Shaping an antibody against a phage gp6-like connector protein

The target is a phage gp6-like head-tail connector protein from Clostridiaceae, or possibly one domain of it. The site considered here is mostly helical, with a short loop between helices.

Target sequence: MLKELKQYLREDDNEDILKNLLENGKQYLNKLAGVELDYESNILAKTLLLDYCRYRYNNAIEYFLENFKEDILRLQLESAVMWSAKQKANNE

Starting antibody Fv: VH: EVQLQQSGTVLARPGASVKMSCKASGYTFTRYATHWVKQRPGQGLEWIGTIIPVFDFISYNQKFKGKAKLTAVTSASTAYMEVSSLTNEDSAVYYCTRKPLPDGRGGHYWGQGTSVTVSS VL: DVLMTQTPLSLPVSLGDQASISCRSSQSVVFTPDLILLEWYLQKPGQSPKLLIYKASNRASGVPDRFSGSGSGTDFTLKISRVEAEDLGVYYCFQPLGQYTFGGGTKLEIK

Modelled complex:
């Protein structure tokens, strides 16, 4: 994730800042989805994380929710479906 | 109804600090940016900083870093700003304002302002 | 920091005139093609500022259609097609990208 974020933001020198952006973004998106997301395999989650970091990095984070509302809703719906499937598997 | 109710007028001495409040009602406080703006008498507007609780986000105008400190108490739907090391340059009206997210439809809401006067 | 330069500082008009106010930013305020972070405010005496235009060209709710915003990149214009008495006051441009910055203001006043 850090290499991808460096490339996306064109920022090579501020790794601690970028690591904090990633950590904050993961915490936010995991809470929003209700599960711990796999940002390496879930392309929707990865894309949203990178854009979250871009918006926060550019002091534009107040626009994130509206600009990505459809993707956020899809992430929440997909996460709810996966949670329900896990509950069924555990009970069986 | 959206309202931003700011704390009352402050008379302060040079070198002191002042902490002012901006109480929000009529909306989900944590989901919106609260901006703080300074206006000296007869002068223009200066952005001081922004706090967005849902994102755990605070940003300052570089001019006000170390001068202003933004906090929020989310359970009370209240934003605070503390201005330290007061000088005559800090005598101003201070506004809090809520800006809607990008479609502009929520309107922009401004508090009534808090007047701070620094006198020797 | 993004500097916002407004011209003119004072704009005397007669009622019914067209008015034009310029705002220039030291850097582009275009964050994405659909998100141009440029706003216009009017502050009447004794009042807090009120939003007129957001995203460079979109009128806020309740703003008359005689107000129009235009521009791109770094150069923006607010036009008032026919000035009315209620339009008098100080106009500010504002950019909320990076370090949020107001322009210095333009006082619209009667000749």

Binder residues carry HC or LC, for heavy or light chain, and are numbered sequentially along each chain. Bare residue names belong to the target. All structures and binding outcomes here are computed, not measured. Each variant is compared with the reference, the best design so far. At first this is the starting design, whose placement on the target is too uncertain to assign contacts.

What happens with HC L101->I in CDR-H3 and LC F31->Y in CDR-L1? The variant ranks lower. Shifting a branch point and adding a hydroxyl leave the placement unresolved, so no contacts explain the result.

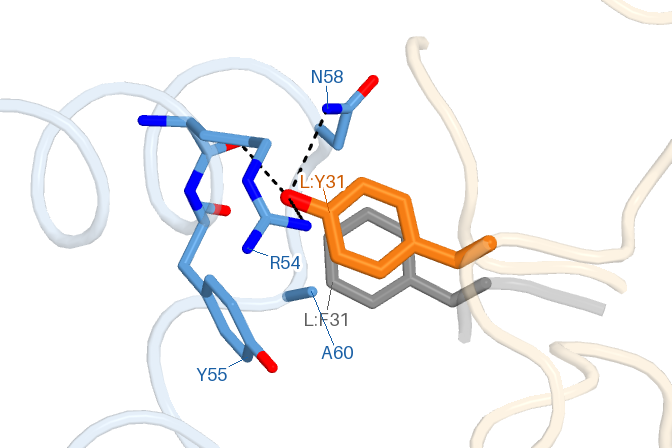
LC F31->Y is shown near target R54, Y55, N58 and A60, with the old side chain gray, the new one orange and target residues blue. Throughout, dashed lines are the polar contacts of just the one model drawn; a bond that most other predictions lack is treated as absent in the text.

How does LC F31->Y fare alongside HC R31->K and HC H35->I in CDR-H1 and LC P96->T in CDR-L3? The predicted effect is negative. There is still no reliable pose, and no single swap can be blamed.

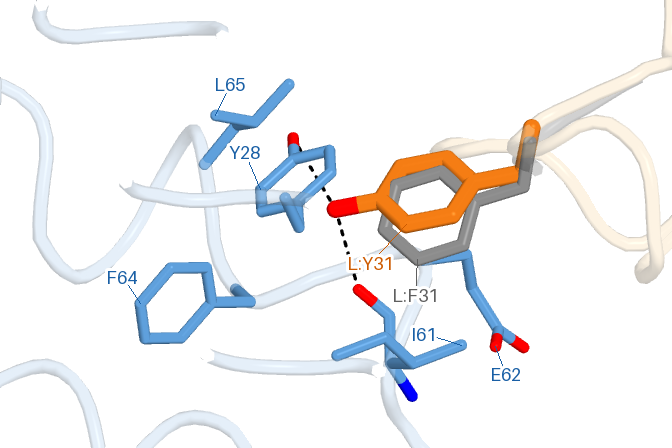
LC F31->Y is shown with target Y28, I61, E62, F64 and L65, the old binder overlaid on the new pose.

What about HC F55->G and HC F57->I in CDR-H2, with LC G98->D and LC Y100->I in CDR-L3? This variant comes out behind in the prediction, again without a dependable placement. Removing three aromatic rings may cost surface that could be buried.

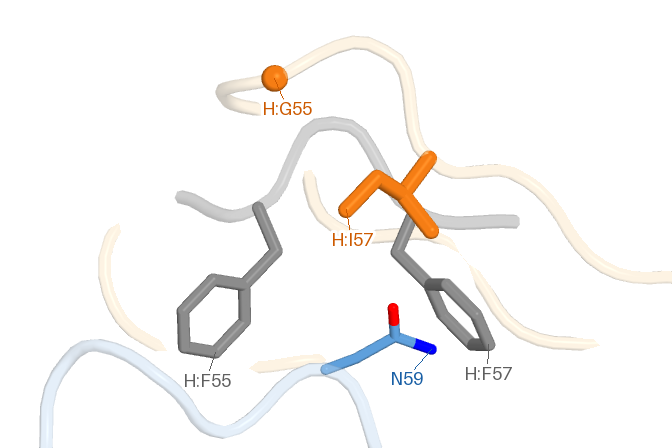
HC F55->G and HC F57->I are shown with target N59, the old binder overlaid on the new pose.

What follows from HC F55->V, which trades a ring for a small branched group, and LC L35->Y, which adds a ring to CDR-L1? Predicted affinity falls. The complex remains uncertain and offers no explanation.

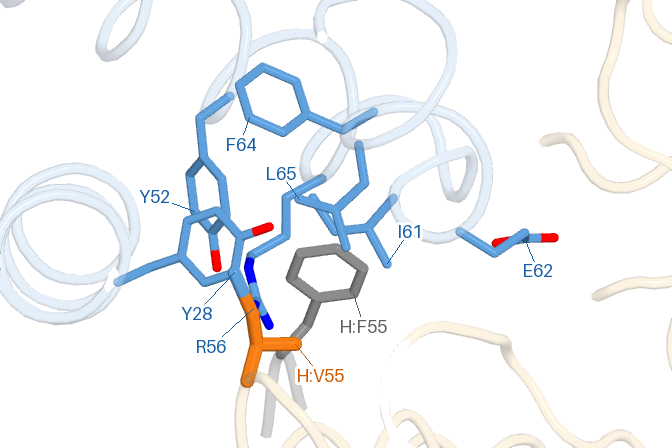
HC F55->V is shown with target Y28, Y52, R56, I61, E62, F64 and L65.

Where do HC F57->V and LC L35->S leave the design? It is a poorer predicted binder and still lacks a settled pose. Both swaps reduce hydrophobic bulk, which may matter.

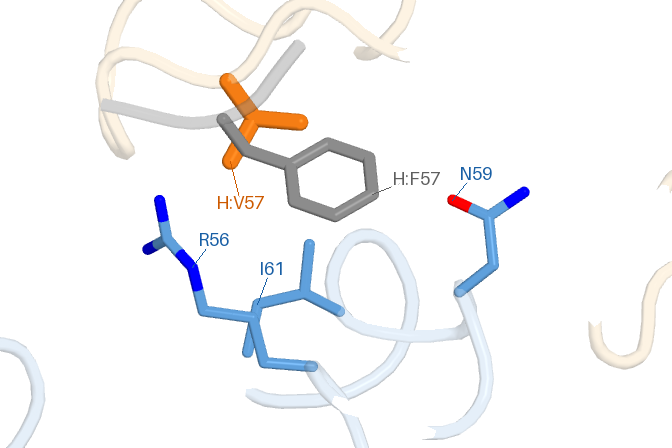
HC F57->V is shown beside target R56, N59 and I61.

What if CDR-H2 takes two amides, through HC F57->Q and HC S59->N? The variant ranks lower. Amides can both give and accept hydrogen bonds, but no trustworthy interface emerges to show partners for them.

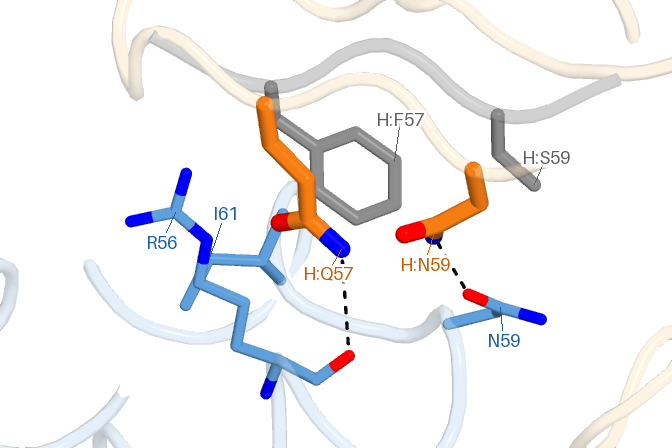
HC F57->Q and HC S59->N are shown with target R56, N59 and I61.

How do HC I52->R and HC S59->R in CDR-H2 combine with LC F31->L and LC T32->V in CDR-L1? The predicted effect is negative. With the placement still in doubt, the cause is unclear, and none of the swaps tried so far is kept.

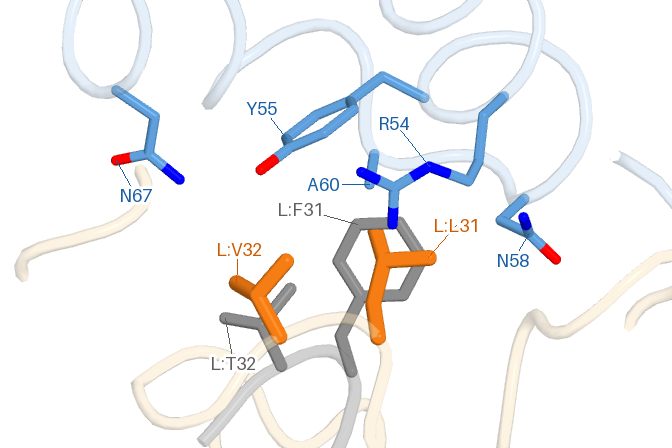
LC F31->L and LC T32->V are shown with target R54, Y55, N58, A60 and N67.

What comes of HC P102->S in CDR-H3 together with LC L35->F? The variant comes out ahead in the prediction and becomes the reference, now with a well-defined pose. HC S102 hydrogen-bonds to target N67, and LC F35 rests against Y63. Serine may free the loop while phenylalanine gives the tyrosine an aromatic neighbor, though their contributions cannot be separated.

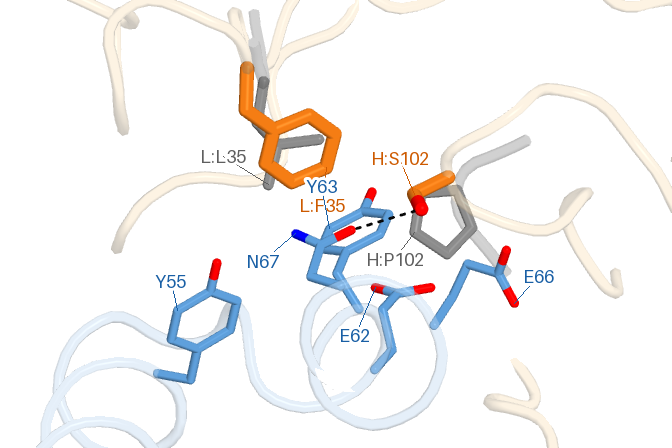
HC P102->S and LC L35->F are shown with target Y55, E62, Y63, E66 and N67.

What is the effect of HC A33->E, HC I52->T, HC L101->A and LC F31->I? In the reference, HC A33 lies against target E62, HC I52 against I61 and E62, and LC F31 against Y55, N58 and A60, while HC L101 grazes E66. Predicted affinity falls sharply, and the defined pose is lost. A glutamate placed beside E62 plausibly repels it, although the other swaps also remove hydrophobic bulk.

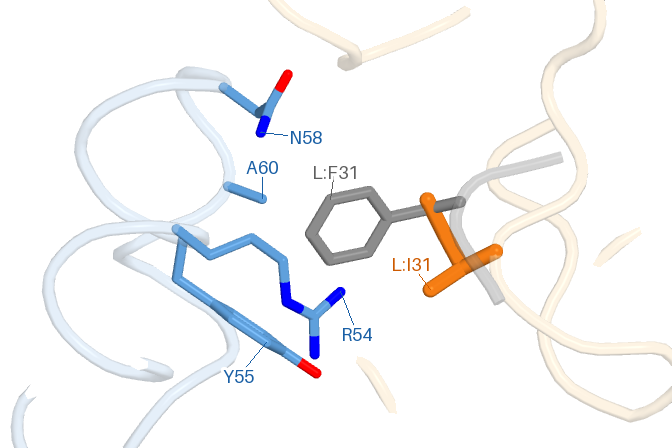
LC F31->I is shown with target R54, Y55, N58 and A60, the variant overlaid on the earlier design's pose.

How do HC A33->G, HC G104->K, HC H108->S and LC F31->L fare? HC A33 touches target E62 and LC F31 touches Y55, N58 and A60, while the two CDR-H3 residues make no lasting contact. This is a better predicted binder, and all four swaps carry forward. The backbone of HC G33 hydrogen-bonds to E62, LC L31 meets R54, Y55 and N58, and the unchanged HC L101 now presses on E62 and Y63. HC K104 and HC S108 stay clear of the target. Losing the alanine methyl may let E62 reach the backbone, but no variant isolates that swap.

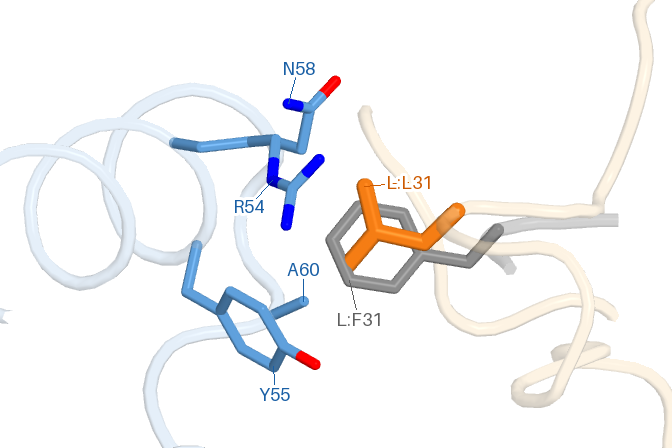
LC F31->L is shown with target R54, Y55, N58 and A60.

What do LC P96->G and LC Y100->H do to this reference? The proline brushes target N59 and Y63, while the tyrosine lies against N59 and hydrogen-bonds to its backbone. The variant ranks far lower and has no reliable pose. The swaps may disturb how CDR-L3 meets N59 in this setting, but there are no new contacts to confirm it.

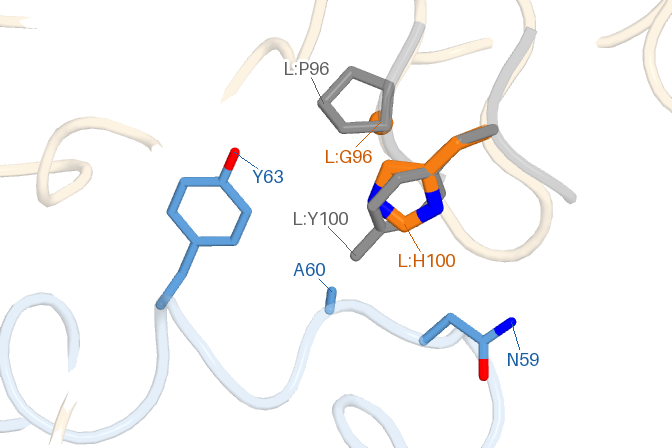
LC Y100->H and LC P96->G are shown with target N59, A60 and Y63, the variant overlaid on the earlier design's pose.

What if LC P96->G is paired with HC I52->V instead? The isoleucine sits against target E62, and the proline lightly touches N59 and Y63. The predicted effect is strongly negative, and the placement again becomes uncertain. Glycine is common to both setbacks, so this reference may depend on proline's rigidity.

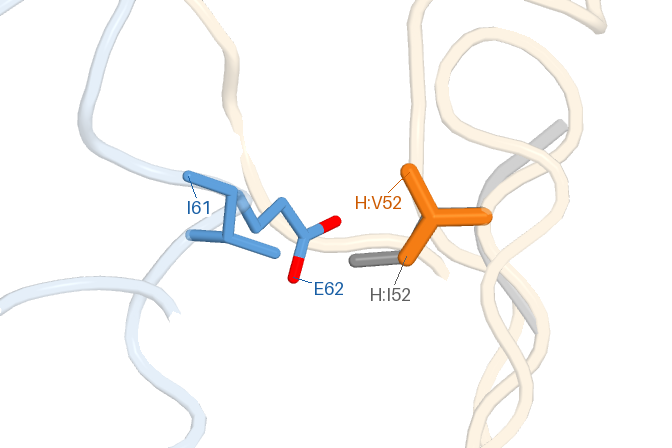
HC I52->V is shown with target I61 and E62, the variant overlaid on the earlier design's pose.

How does HC I52->V fare with HC P100->N, LC V29->A and LC D34->R? HC I52 contacts target E62, HC P100 skims Y63, and neither LC residue has a steady partner. Predicted affinity rises, making this the reference. HC V52 still meets E62, while the other three new residues have no consistent contact. HC F55 gains packing with F64, and HC S102 loses its bond to N67. The benefit may come indirectly, from loops settling differently.

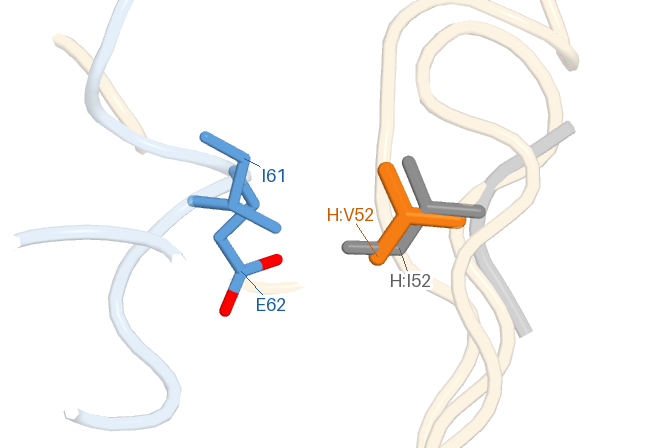
HC I52->V is shown beside target I61 and E62.

What happens with HC H35->Y, HC F55->I, LC L37->V and LC G98->L? HC H35 hydrogen-bonds to target E62. HC F55 nestles among Y28, Y52, I61, F64 and L65, with a backbone hydrogen bond to R56. LC L37 touches Y63, and LC G98 grazes N59. The variant comes out far behind in the prediction, without a dependable pose. Isoleucine probably fills the hydrophobic cluster less well than a ring does, though the bulkier tyrosine and leucine could also crowd the interface.

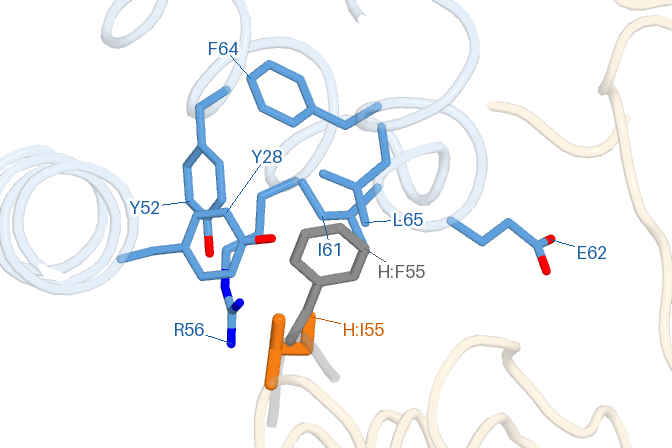
HC F55->I is shown with target Y28, Y52, R56, I61, E62, F64 and L65, the variant overlaid on the earlier design's pose.

What about HC V52->N and HC F57->L? The valine rests on target E62, and the phenylalanine on R56 and I61. This is a much poorer predicted binder, with no settled placement. Asparagine may be too polar for a spot that accepts valine or isoleucine, and leucine lacks the flat face that a ring can offer an arginine.

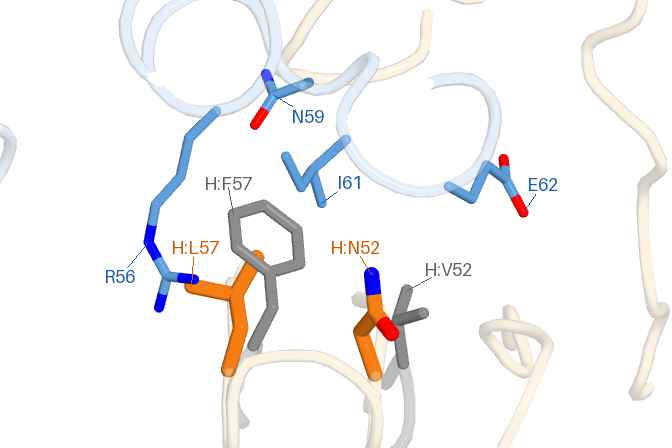
HC F57->L and HC V52->N are shown with target R56, N59, I61 and E62, the variant overlaid on the earlier design's pose.

What do LC P96->G and LC Y100->H do on the current reference? Here the proline's backbone hydrogen-bonds to target N59, and the tyrosine leans on the same residue. The variant ranks higher, and both swaps are kept. LC H100 hydrogen-bonds to the N59 backbone, LC G96 only brushes N59, and HC H35 gains packing against E62. The same pair had a strongly negative predicted effect earlier, so its value evidently depends on the four swaps adopted in between. The contacts do not reveal how.

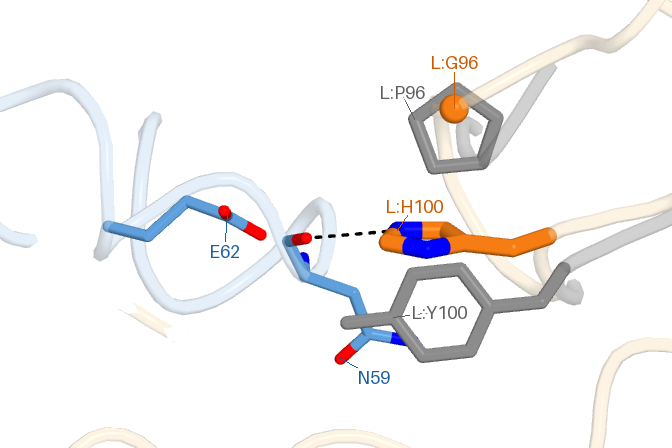
LC Y100->H and LC P96->G are shown with target N59 and E62.

That variant is the best overall, a far better predicted binder than the start, with a confidently modelled interface.

Its sequence: VH: EVQLQQSGTVLARPGASVKMSCKASGYTFTRYGTHWVKQRPGQGLEWIGTIVPVFDFISYNQKFKGKAKLTAVTSASTAYMEVSSLTNEDSAVYYCTRKNLSDKRGGSYWGQGTSVTVSS VL: DVLMTQTPLSLPVSLGDQASISCRSSQSAVLTPRFILLEWYLQKPGQSPKLLIYKASNRASGVPDRFSGSGSGTDFTLKISRVEAEDLGVYYCFQGLGQHTFGGGTKLEIK

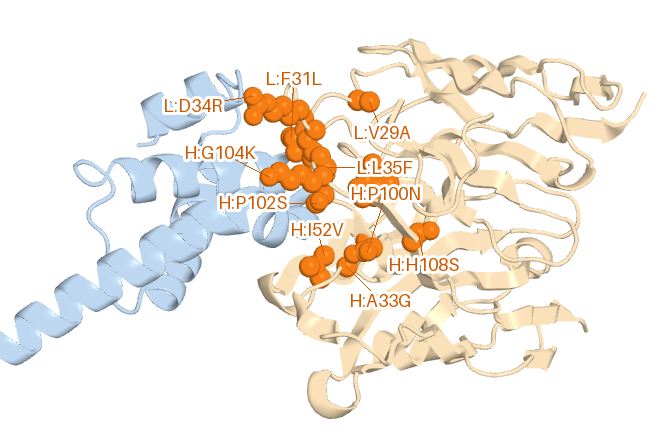
The whole final complex shows the target in pale blue, the binder in pale orange and side chains that differ from the start as orange spheres.

The predictions favor aromatic rings in CDR-H2: HC F55 in the target's cluster of Y28, Y52, I61, F64 and L65, and HC F57 against R56, N59 and I61. They also favor hydrophobic cover for Y55 and Y63, supplied by LC L31, LC F35, LC L37 and HC L101.

Around this packing, the modelled interface relies on polar partners. Target E62 takes a hydrogen bond from HC H35, with a small residue at HC 33 and a nonpolar one at HC 52 nearby. N59 bonds with HC S59, LC H100 and the backbone of LC G98, which also bonds to the N58 backbone. HC R105 forms a salt bridge with E66, and the HC D103 backbone bonds to N67.

The predictions argue against shrinking the CDR-H2 rings, placing an acid beside E62 or making HC 52 polar, although each was tried only with other swaps. They also favor judging CDR-L3 swaps in context, since the same pair can rank lower on one reference and higher on another.